Mutating a minibinder against a bacterial SnoaL-like domain

We begin with two sequences, each numbered from its first residue. The target is a SnoaL-like domain-containing protein from bacteria: MSEASREIVLNAWKTFASHDAVQIEPVFTEDAEWLAPPGNATALALDCPSHMIGRTAIAGFLANDFGRLFVADVEVTFRGIHATDDLVVIEETMRSTLPGGGHYENDYCLVFELRDGLIHRVREYMDTSRAHRMVFGAGGI
The binder is a 92-residue minibinder, and this is the design we start from: MKEYKIVSVEADPEDSSAEVTLELDDGSRVTATLKKSSSESAESFVSKLREAAKEGRTVEVEIDDKGRIIMVFIELDNGDPKLIFAAADDDD

Modelled complex:
């Protein structure tokens, strides 16, 4: 497994926590894309696209939009990290506090495609049923 | 982010917070504040920090210009990494 590709993605995750688009943008290729499940609860709650095109859109979401839904106490536990030369798969559980004080917890699988040492494409998978129940159901927003 | 050893964690349950003493490689120490939205969240995070301290684990911490902990990365015993975003609330 490639240690370099694993390190690239782990370092990128650290920039996501910065809430600073200037720090986030350089980890992506200019034309990078982030593909999340169409109609997923996060996109619906934030009125944001589930398919982001270009690093400016991706960094803007991570810096400015993510925190509008996941407002406090964000924790990410990596359950598995699997890397090849140009691909990294992360299995993770994310927890946070929602607007109104509700608890959010969900499981994700993210596939990071690398090009020239940068993230070129992110394919995000999640338990969409749980996300909808937690965001829009009882105790949600 | 910088690497530290955790020296101590002093919880303040009424304020949903803790004061964390961290030690750099050169032996110098810094004190930083962990604050959560509830006492339950703070207690959970304190427990993880105390476990890492007991085991002598190196942690990576990002501290803002007000001395608040905004992110912690902890390596687990089995070698699997754990990235914990301890996002601080906005300024008081």
């Amino acid at each position: 497994m490639s240690e370099a590709s694993r390190e690239i993605v782990l370092n990128a995750w650290k920039t996501f926590a910065s809430h600073d688009a200037v720090q986030i943008e350089p980890v992506f290729t200019e034309d990078a894309e982030w593909l999340a499940p169409p109609g997923n609860a996060t996109a619906l709650a934030l009125d944001c696209p589930s398919h982001m095109i270009g690093r400016t859109a991706i960094a803007g979401f991570l810096a400015n939009d993510f925190g509008r839904l996941f407002v406090a106490d964000v924790e990410v536990t990596f359950r598995g990290i699997h890397a090849t030369d140009d691909l990294v798969v992360i299995e993770e559980t994310m927890r946070s506090t929602l607007p109104g004080g509700g608890h959010y917890e969900n499981d994700y699988c993210l596939v990071f495609e690398l090009r020239d040492g940068l993230i070129h494409r992110v394919r995000e998978y999640m338990d969409t049923s749980r996300a909808h129940r937690m965001v829009f159901g009882a105790g949600g927003i | 982010m910088k690497e530290y050893k955790i020296v101590s964690v002093e919880a303040d349950p009424e304020d949903s917070s803790a004061e964390v003493t961290l030690e750099l490689d050169d032996g110098s120490r810094v004190t930083a504040t962990l604050k959560k939205s509830s006492s339950e969240s703070a207690e959970s995070f304190v427990s993880k920090l105390r476990e890492a301290a007991k085991e002598g684990r190196t942690v990576e911490v990002e501290i803002d210009d007000k001395g608040r902990i905004i992110m912690v990365f902890i390596e687990l015993d089995n070698g699997d990494p754990k990235l914990i975003f301890a996002a601080a609330d906005d300024d008081d």

The site on the target has two parts. One is a helical stretch with R6, L10, W13, K14, A17 and S18, running into H19 in a loop. The other is a run from V71 to D73 and V74 in a loop, then E75, V76, T77, F78 and R79 in a strand, with I81, R95 and T97 on strands nearby. So the binder faces greasy side chains mixed with charges of both signs: K14, R79 and R95 are positive, D73 and E75 negative.

Every structure and every outcome I describe is computed; nothing here has been measured.

In the starting design, the binder's M1 and M71 lie against target K14, and M71 also reaches A17. Binder E60 forms a salt bridge with K14, and binder K48 forms one with target E75. Binder S37 hydrogen-bonds to target D73 through both its backbone and its side chain. Binder P81 rests on target F78. This design is our first parent, and each mutant is compared with the parent of its moment.

The first mutant carries S41A, on the binder's first helix, and P81K, on its last strand. Once S41A and P81K are made, the binder is predicted to grip the target far more loosely than the parent does. In the parent, S41 only grazes target D73, while P81 sits on F78. The mutant's modelled pose is too uncertain to read new contacts from. A likely reason is that lysine puts a charge where a greasy side chain met an aromatic ring, though the pair of mutations is never separated. The parent stays.

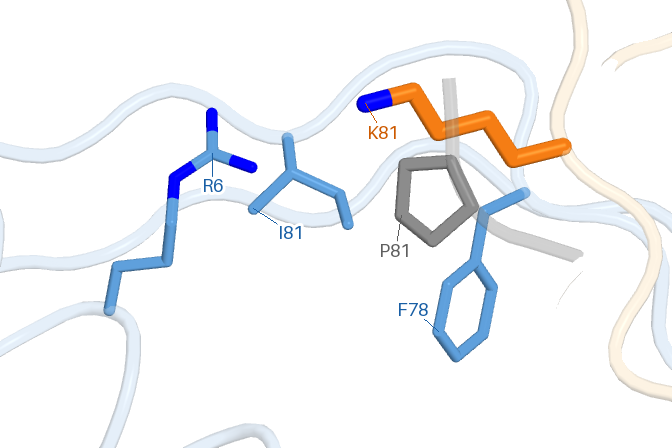
Close-up of P81K, old side chain gray and new one orange, with target residues R6, F78 and I81 in blue. Only one of the repeated predictions is pictured each time, with dashes for its possible hydrogen bonds; some don't hold up in repeat predictions, and the text doesn't count them.

Next comes V30S, on the binder's third strand. In the V30S variant, the predicted bond with the target is about as strong as in the parent. Neither V30 nor S30 keeps a steady contact with the target, so a neutral result is perhaps no surprise. Elsewhere, binder P81 now also touches target L10, with no visible benefit. The parent stays.

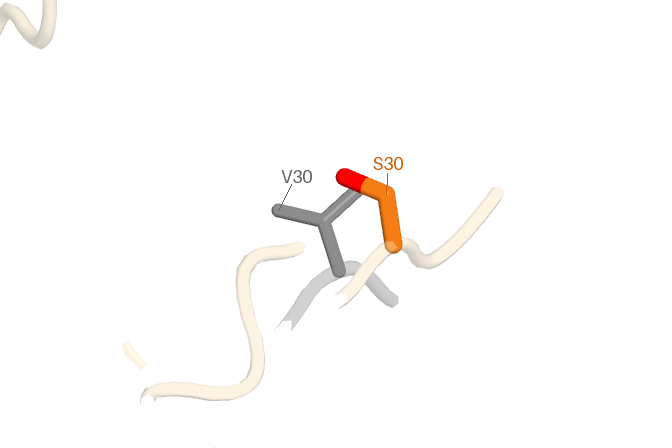
Close-up of V30S, where no target residue is close enough to be drawn.

Now S37→W, in the loop ahead of the first helix. Owing to S37W, the complex is predicted to weaken. Serine is small, and it holds target D73 by two hydrogen bonds, one from its backbone and one from its side chain. With tryptophan the model no longer settles on a trustworthy pose. My inference is size: a bulky ring system probably doesn't fit where a small polar residue sat against D73. The parent stays.

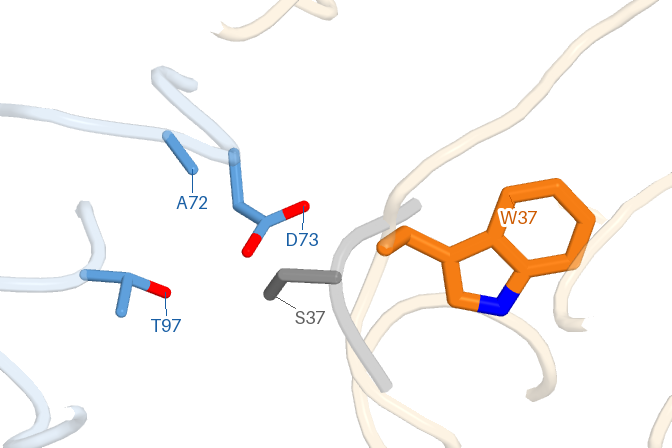
Close-up of S37W, laid onto the earlier design's pose, with target residues A72, D73 and T97.

The next mutation is A86→G, in the loop after the last strand. The A86G mutant is expected to bind the target much as the parent does. A86 makes only a light contact with target V74, and G86 makes no steady one. The whole pose shifts, and some contacts appear: binder D80 against R79, a backbone-to-backbone hydrogen bond between P81 and F78, and a salt bridge from binder K82 to E75. These gains bring no predicted improvement, and the contacts don't tell us why. The parent stays.

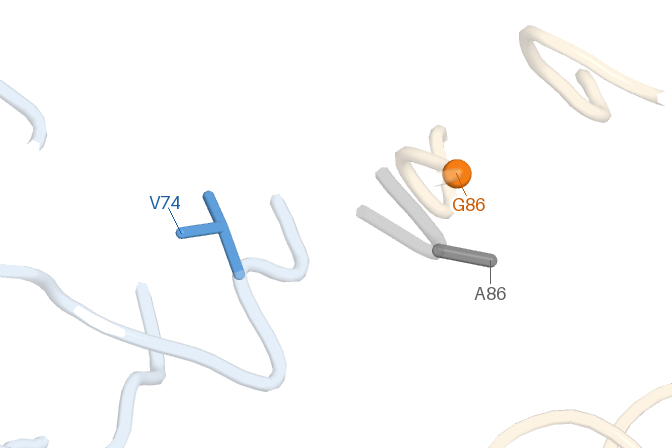
Close-up of A86G, with target residue V74.

Then a double mutant: K48Y on the first helix and E60L on the fourth strand. With K48Y and E60L present, the binder's hold on the target is predicted to loosen greatly. In the parent, K48 pairs with target E75 and E60 pairs with target K14, two salt bridges of opposite polarity. Neither tyrosine nor leucine carries a charge to replace them, which may be the trouble. The new pose is unreliable, and we can't say which mutation matters more. The parent stays.

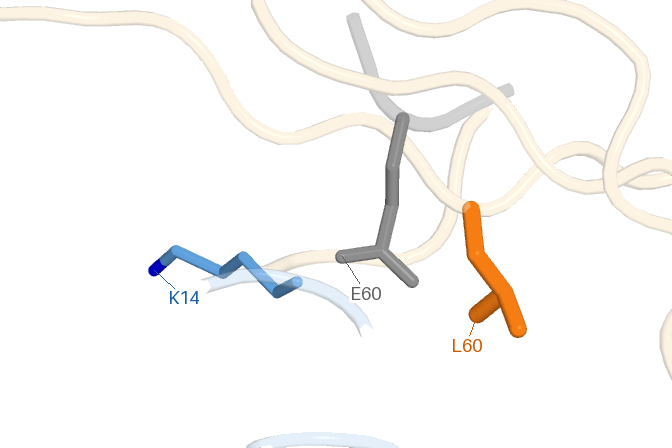
Close-up of E60L, with target residue K14.

Another pair follows: K36D, in the loop beside S37, and F85M, on the last strand. Once K36D and F85M are made, the binder is predicted to grip the target more loosely than the parent does. K36 lies lightly against target D73, and F85 lightly against V74 and E75. The mutant gives no dependable pose. Aspartate at 36 would set a negative charge near the negative D73, a plausible cost, but F85M may contribute too. The parent stays.

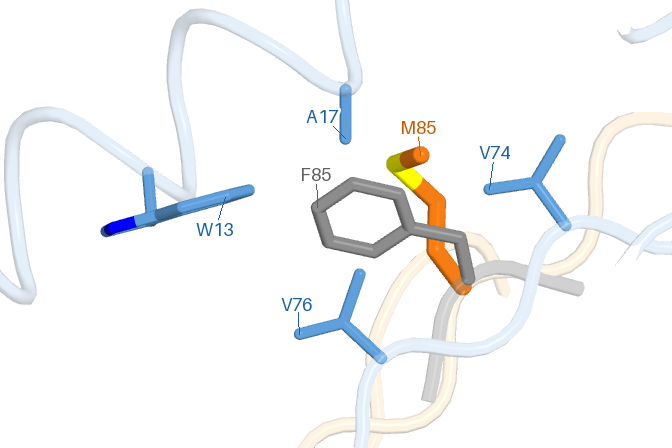
Close-up of F85M, with target residues W13, A17, V74 and V76.

Now F73→D, a single mutation on the fifth strand. In the F73D variant, the predicted bond with the target is weaker than in the parent. F73 has a slight contact with target F78. Aspartate swaps an aromatic ring for a small charged group, which is probably poor company for F78, and the model finds no pose it can stand behind. The parent stays.

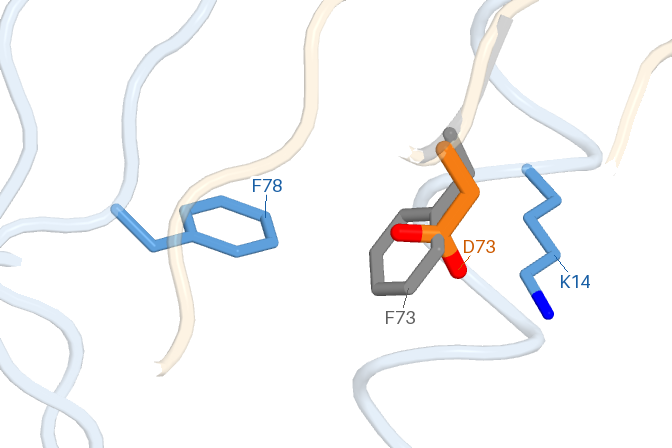
Close-up of F73D, laid onto the earlier design's pose, with target residues K14 and F78.

A triple mutant next: F45N on the first helix, F73Y on the fifth strand and L83K on the sixth. Owing to F45N, F73Y and L83K together, the complex is predicted to weaken severely. The parent's contacts here are all light: F45 with target E75, F73 with F78, and L83 with E75, V76 and T77. All three mutations make the binder more polar, so a loss of greasy surface is a fair guess. With no confident structure, the blame can't be divided. The parent stays.

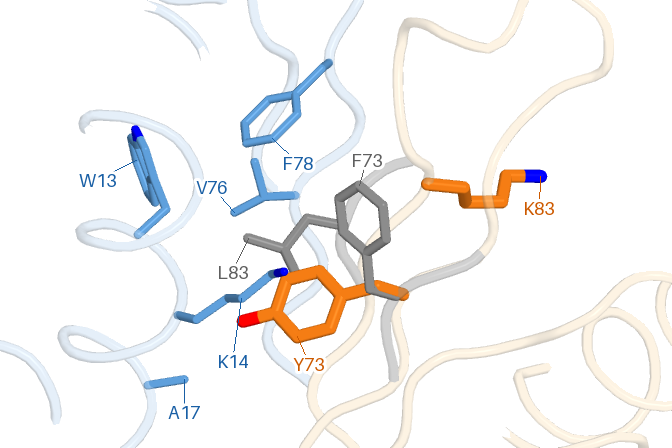
Close-up of L83K and F73Y, laid onto the earlier design's pose, with target residues W13, K14, A17, V76 and F78.

Next is K82→R, on the last strand. The K82R mutant is expected to bind the target about as avidly as the parent. Lysine touches target V76 and T77 lightly; arginine leans lightly on F78 instead, while binder K36 settles against D73. The positive charge is kept, which may be why so little changes. The parent stays.

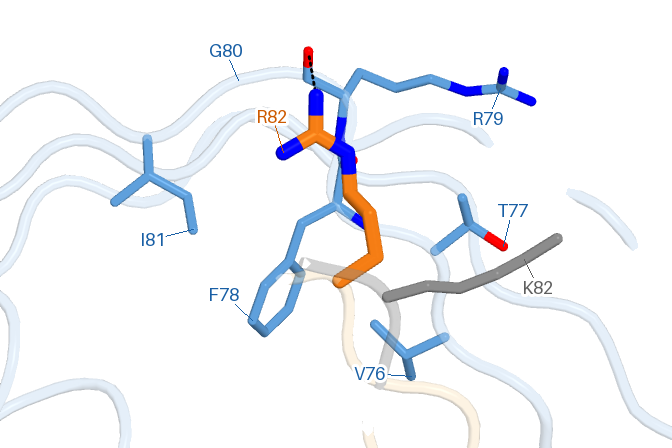
Close-up of K82R, with target residues V76, T77, F78, R79, G80 and I81.

We return to position 81 with P81→N. With P81N present, the binder's hold on the target is predicted to stay about the same. N81 still packs on target F78, as proline does, and it adds a backbone-to-backbone hydrogen bond with F78. Asparagine is polar but uncharged, and apparently this spot can live with that. The parent stays.

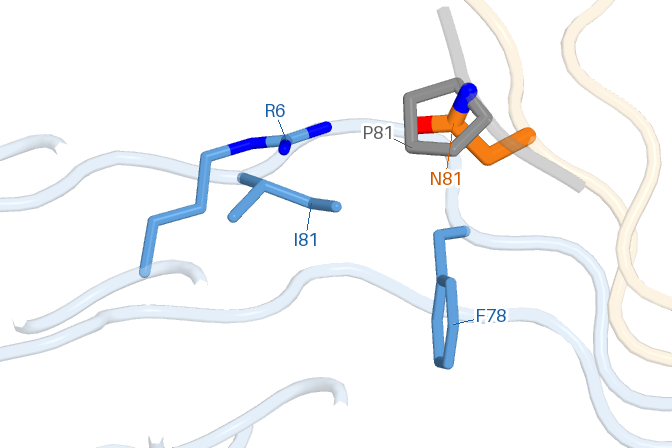
Close-up of P81N, with target residues R6, F78 and I81.

The following mutant combines S41E on the first helix with P81L and F85I on the last strand. Once S41E, P81L and F85I are made, the binder is predicted to grip the target far more tightly than the parent does. E41 forms a salt bridge with target R95, although it also sits near the like charges of D73 and E75. L81 keeps its packing on F78 and gains a backbone-to-backbone hydrogen bond there. I85 packs on A17 and V74 and pairs with V74 through the backbones. The pose shifts, and binder D80 now bridges to R79, while K48 loses its salt bridge with E75 and M71 its contact with K14. A new charge pair plus better greasy packing would fit the result, but the three mutations arrive together and share the credit. All three are carried forward, and this is the new parent.

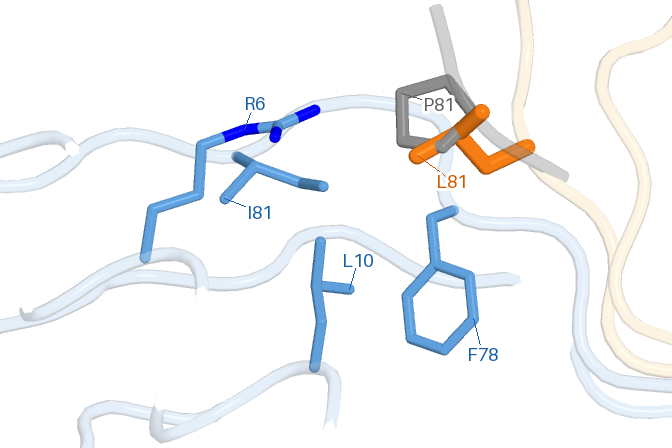
Close-up of P81L, with target residues R6, L10, F78 and I81.

Now D64→R, in a loop of the binder. In the D64R variant, the predicted bond with the target is far weaker than in the parent. D64 has no steady contact with the target, so the interface doesn't explain this. Reversing a charge might disturb the binder itself, but that is only a guess, and the mutant has no reliable pose to check. The parent stays.

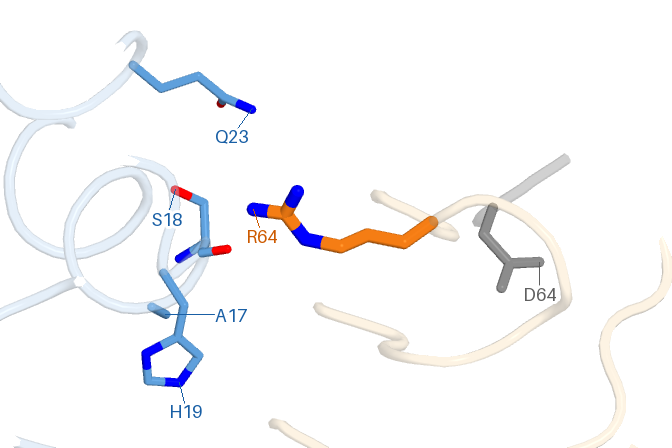
Close-up of D64R, laid onto the earlier design's pose, with target residues A17, S18, H19 and Q23.

Another triple: E41S, M71Q and I85F. Owing to these three mutations together, the complex is predicted to weaken severely. S41 has no steady contact, so the salt bridge with target R95 is gone. Q71 still packs on K14 and A17, and its side chain hydrogen-bonds to K14's backbone. F85 makes the same listed contacts with A17 and V74 as I85 did. Binder K48 regains its salt bridge with E75, but K36 leaves D73 and S37 loses a hydrogen bond there. Losing the charge pair with R95 is the plainest suspect, though not an isolated one. The parent stays.

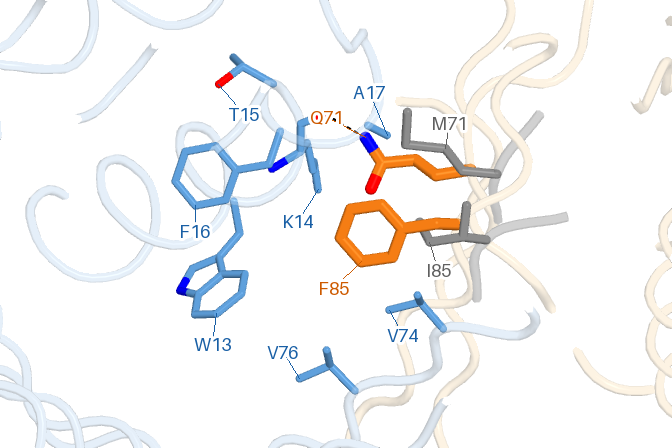
Close-up of I85F and M71Q, with target residues W13, K14, T15, F16, A17, V74 and V76.

Next, I70→Q, on the fifth strand. The I70Q mutant is expected to bind the target far more avidly than the parent. Position 70 has no steady contact with the target before or after. Around it, binder K48 pairs with E75 again, M71 returns to K14, and A86 gains a hydrogen bond to H19 through its own backbone. K36, meanwhile, gives up D73, and D80 gives up T77. The contacts don't show how a residue away from the target brings this about. I70Q is carried forward, giving a new parent.

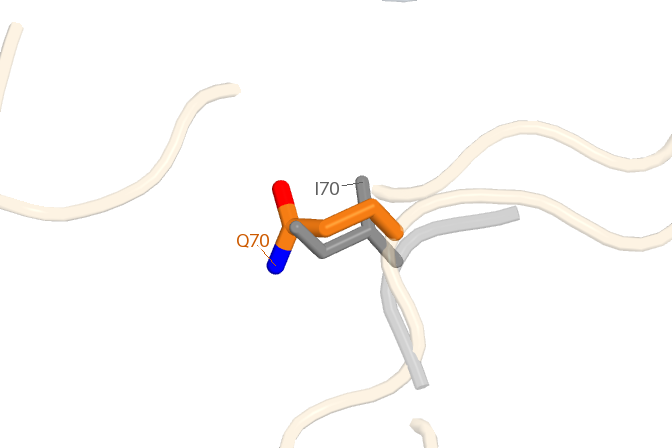
Close-up of I70Q, where no target residue is close enough to be drawn.

Back to the first helix with E41→Q, alone this time. With E41Q present, the binder's hold on the target is predicted to loosen greatly. Glutamine is nearly the same size as glutamate and still packs on target D73, but it has no charge, and the salt bridge with R95 disappears. The mutation even removes a like charge beside D73, so the pairing with R95 seems to be worth more than that relief. K48, M71 and A86 also lose their contacts with E75, K14 and H19. The parent stays.

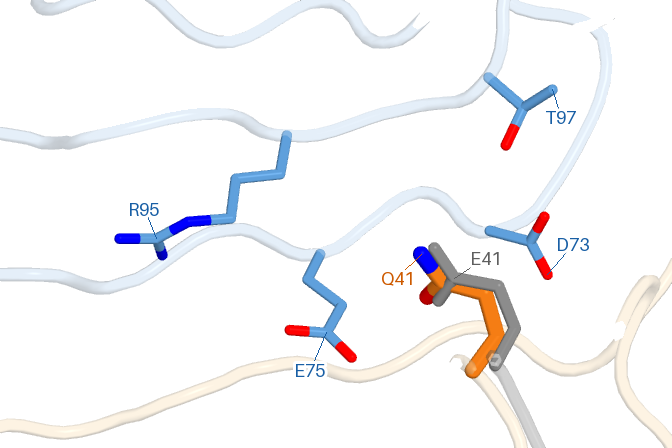
Close-up of E41Q, with target residues D73, E75, R95 and T97.

The next mutant has E41D on the helix, and D80T and K82Y on the last strand. Once E41D, D80T and K82Y are made, the binder is predicted to grip the target more loosely than the parent does. D41 keeps the charge on a shorter side chain, and the salt bridge with target R95 is missing. T80 can't replace D80's salt bridge with R79, and Y82 packs on T77 but loses the salt bridge with E75. K36 does bridge to D73 again. Three lost charge pairs probably outweigh one regained, with no telling which counts most. The parent stays.

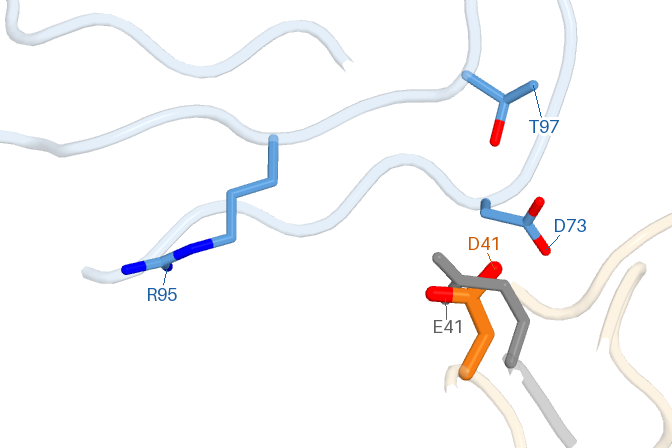
Close-up of E41D, with target residues D73, R95 and T97.

Now K48L on the first helix with A88P in the loop near the binder's end. In the variant with K48L and A88P, the predicted bond with the target is stronger than in the parent. L48 has no steady contact, so the salt bridge from K48 to E75 is lost, yet binder K36 now forms one with E75. P88 packs on target H19, just as A88 did. That substitute charge pair may cover the loss, but the contacts don't account for the gain or say which mutation brings it. Both are carried forward into a new parent.

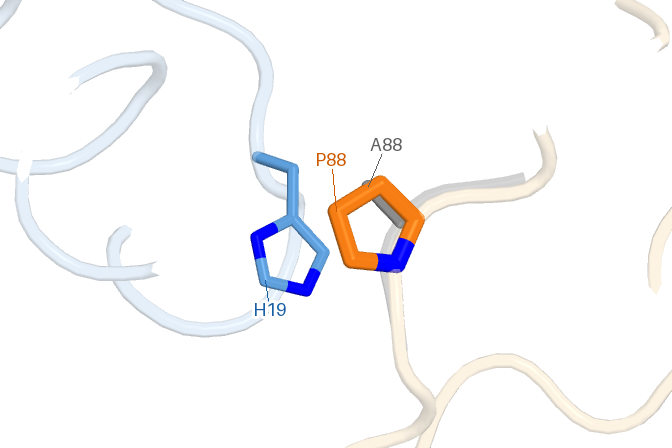
Close-up of A88P, with target residue H19.

Then F73→M, on the fifth strand. Owing to F73M, the complex is predicted to hold about as before. F73 packs on target K14 and F78; M73 keeps F78 and lets K14 go. Methionine is still greasy, which probably suits F78 well enough. The parent stays, with F73 in place.

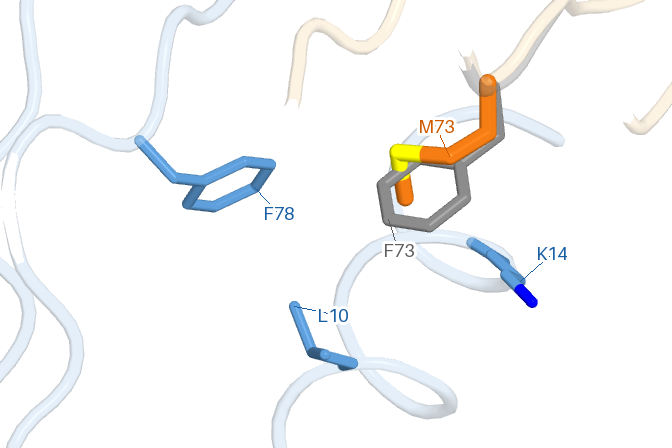
Close-up of F73M, with target residues L10, K14 and F78.

That leaves the parent with K48L and A88P as the best design overall, predicted to bind far better than the one we started from. It carries S41E, K48L, I70Q, P81L, F85I and A88P: MKEYKIVSVEADPEDSSAEVTLELDDGSRVTATLKKSSSEEAESFVSLLREAAKEGRTVEVEIDDKGRIQMVFIELDNGDLKLIIAAPDDDD

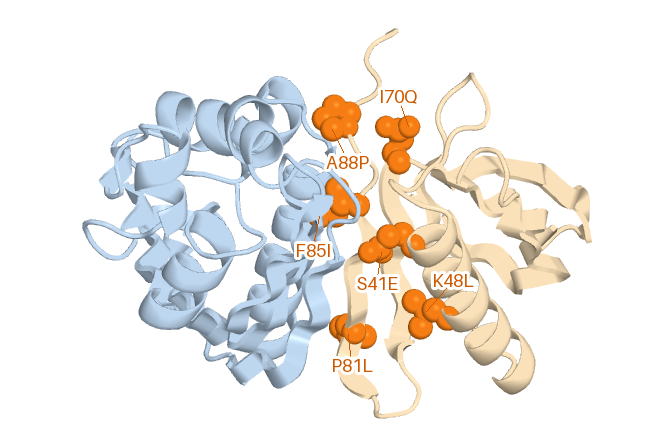
The whole final complex, target pale blue and binder pale orange, with the side chains that differ from the start as orange spheres.

So what does this target want from a binder, as far as the predictions go? They favor a glutamate at binder position 41, facing target R95. This is the best-supported lesson: glutamine alone costs a great deal, and serine and aspartate fare badly too, though only in company with other mutations.

Along the last strand, the predictions favor a greasy residue at 81 against F78. Leucine is in the best design, and proline and asparagine are tolerated at the start, while lysine appears only in a failing pair. At 85, isoleucine works against A17 and V74, but its own share is never isolated. Binder D80 and K82 offer charges to R79 and E75, and those seem worth keeping; arginine does as well as lysine at 82 in the starting design.

On the fifth strand, position 73 wants a greasy side chain for F78: phenylalanine or methionine, not aspartate. M71 covers K14, A17 and S18, and E60 gives K14 a negative partner, though neither is tested alone. In the loop, the predictions favor a small S37 beside D73 and argue against tryptophan there. A positive K36 suits the acidic D73 and E75, and a negative charge there looks risky.

Finally, not everything that matters touches the target. Glutamine at 70 helps greatly and arginine at 64 hurts greatly, both without a contact that explains it. And a salt bridge isn't sacred: K48 can give way to leucine, at least alongside A88P and with K36 pairing with E75 instead.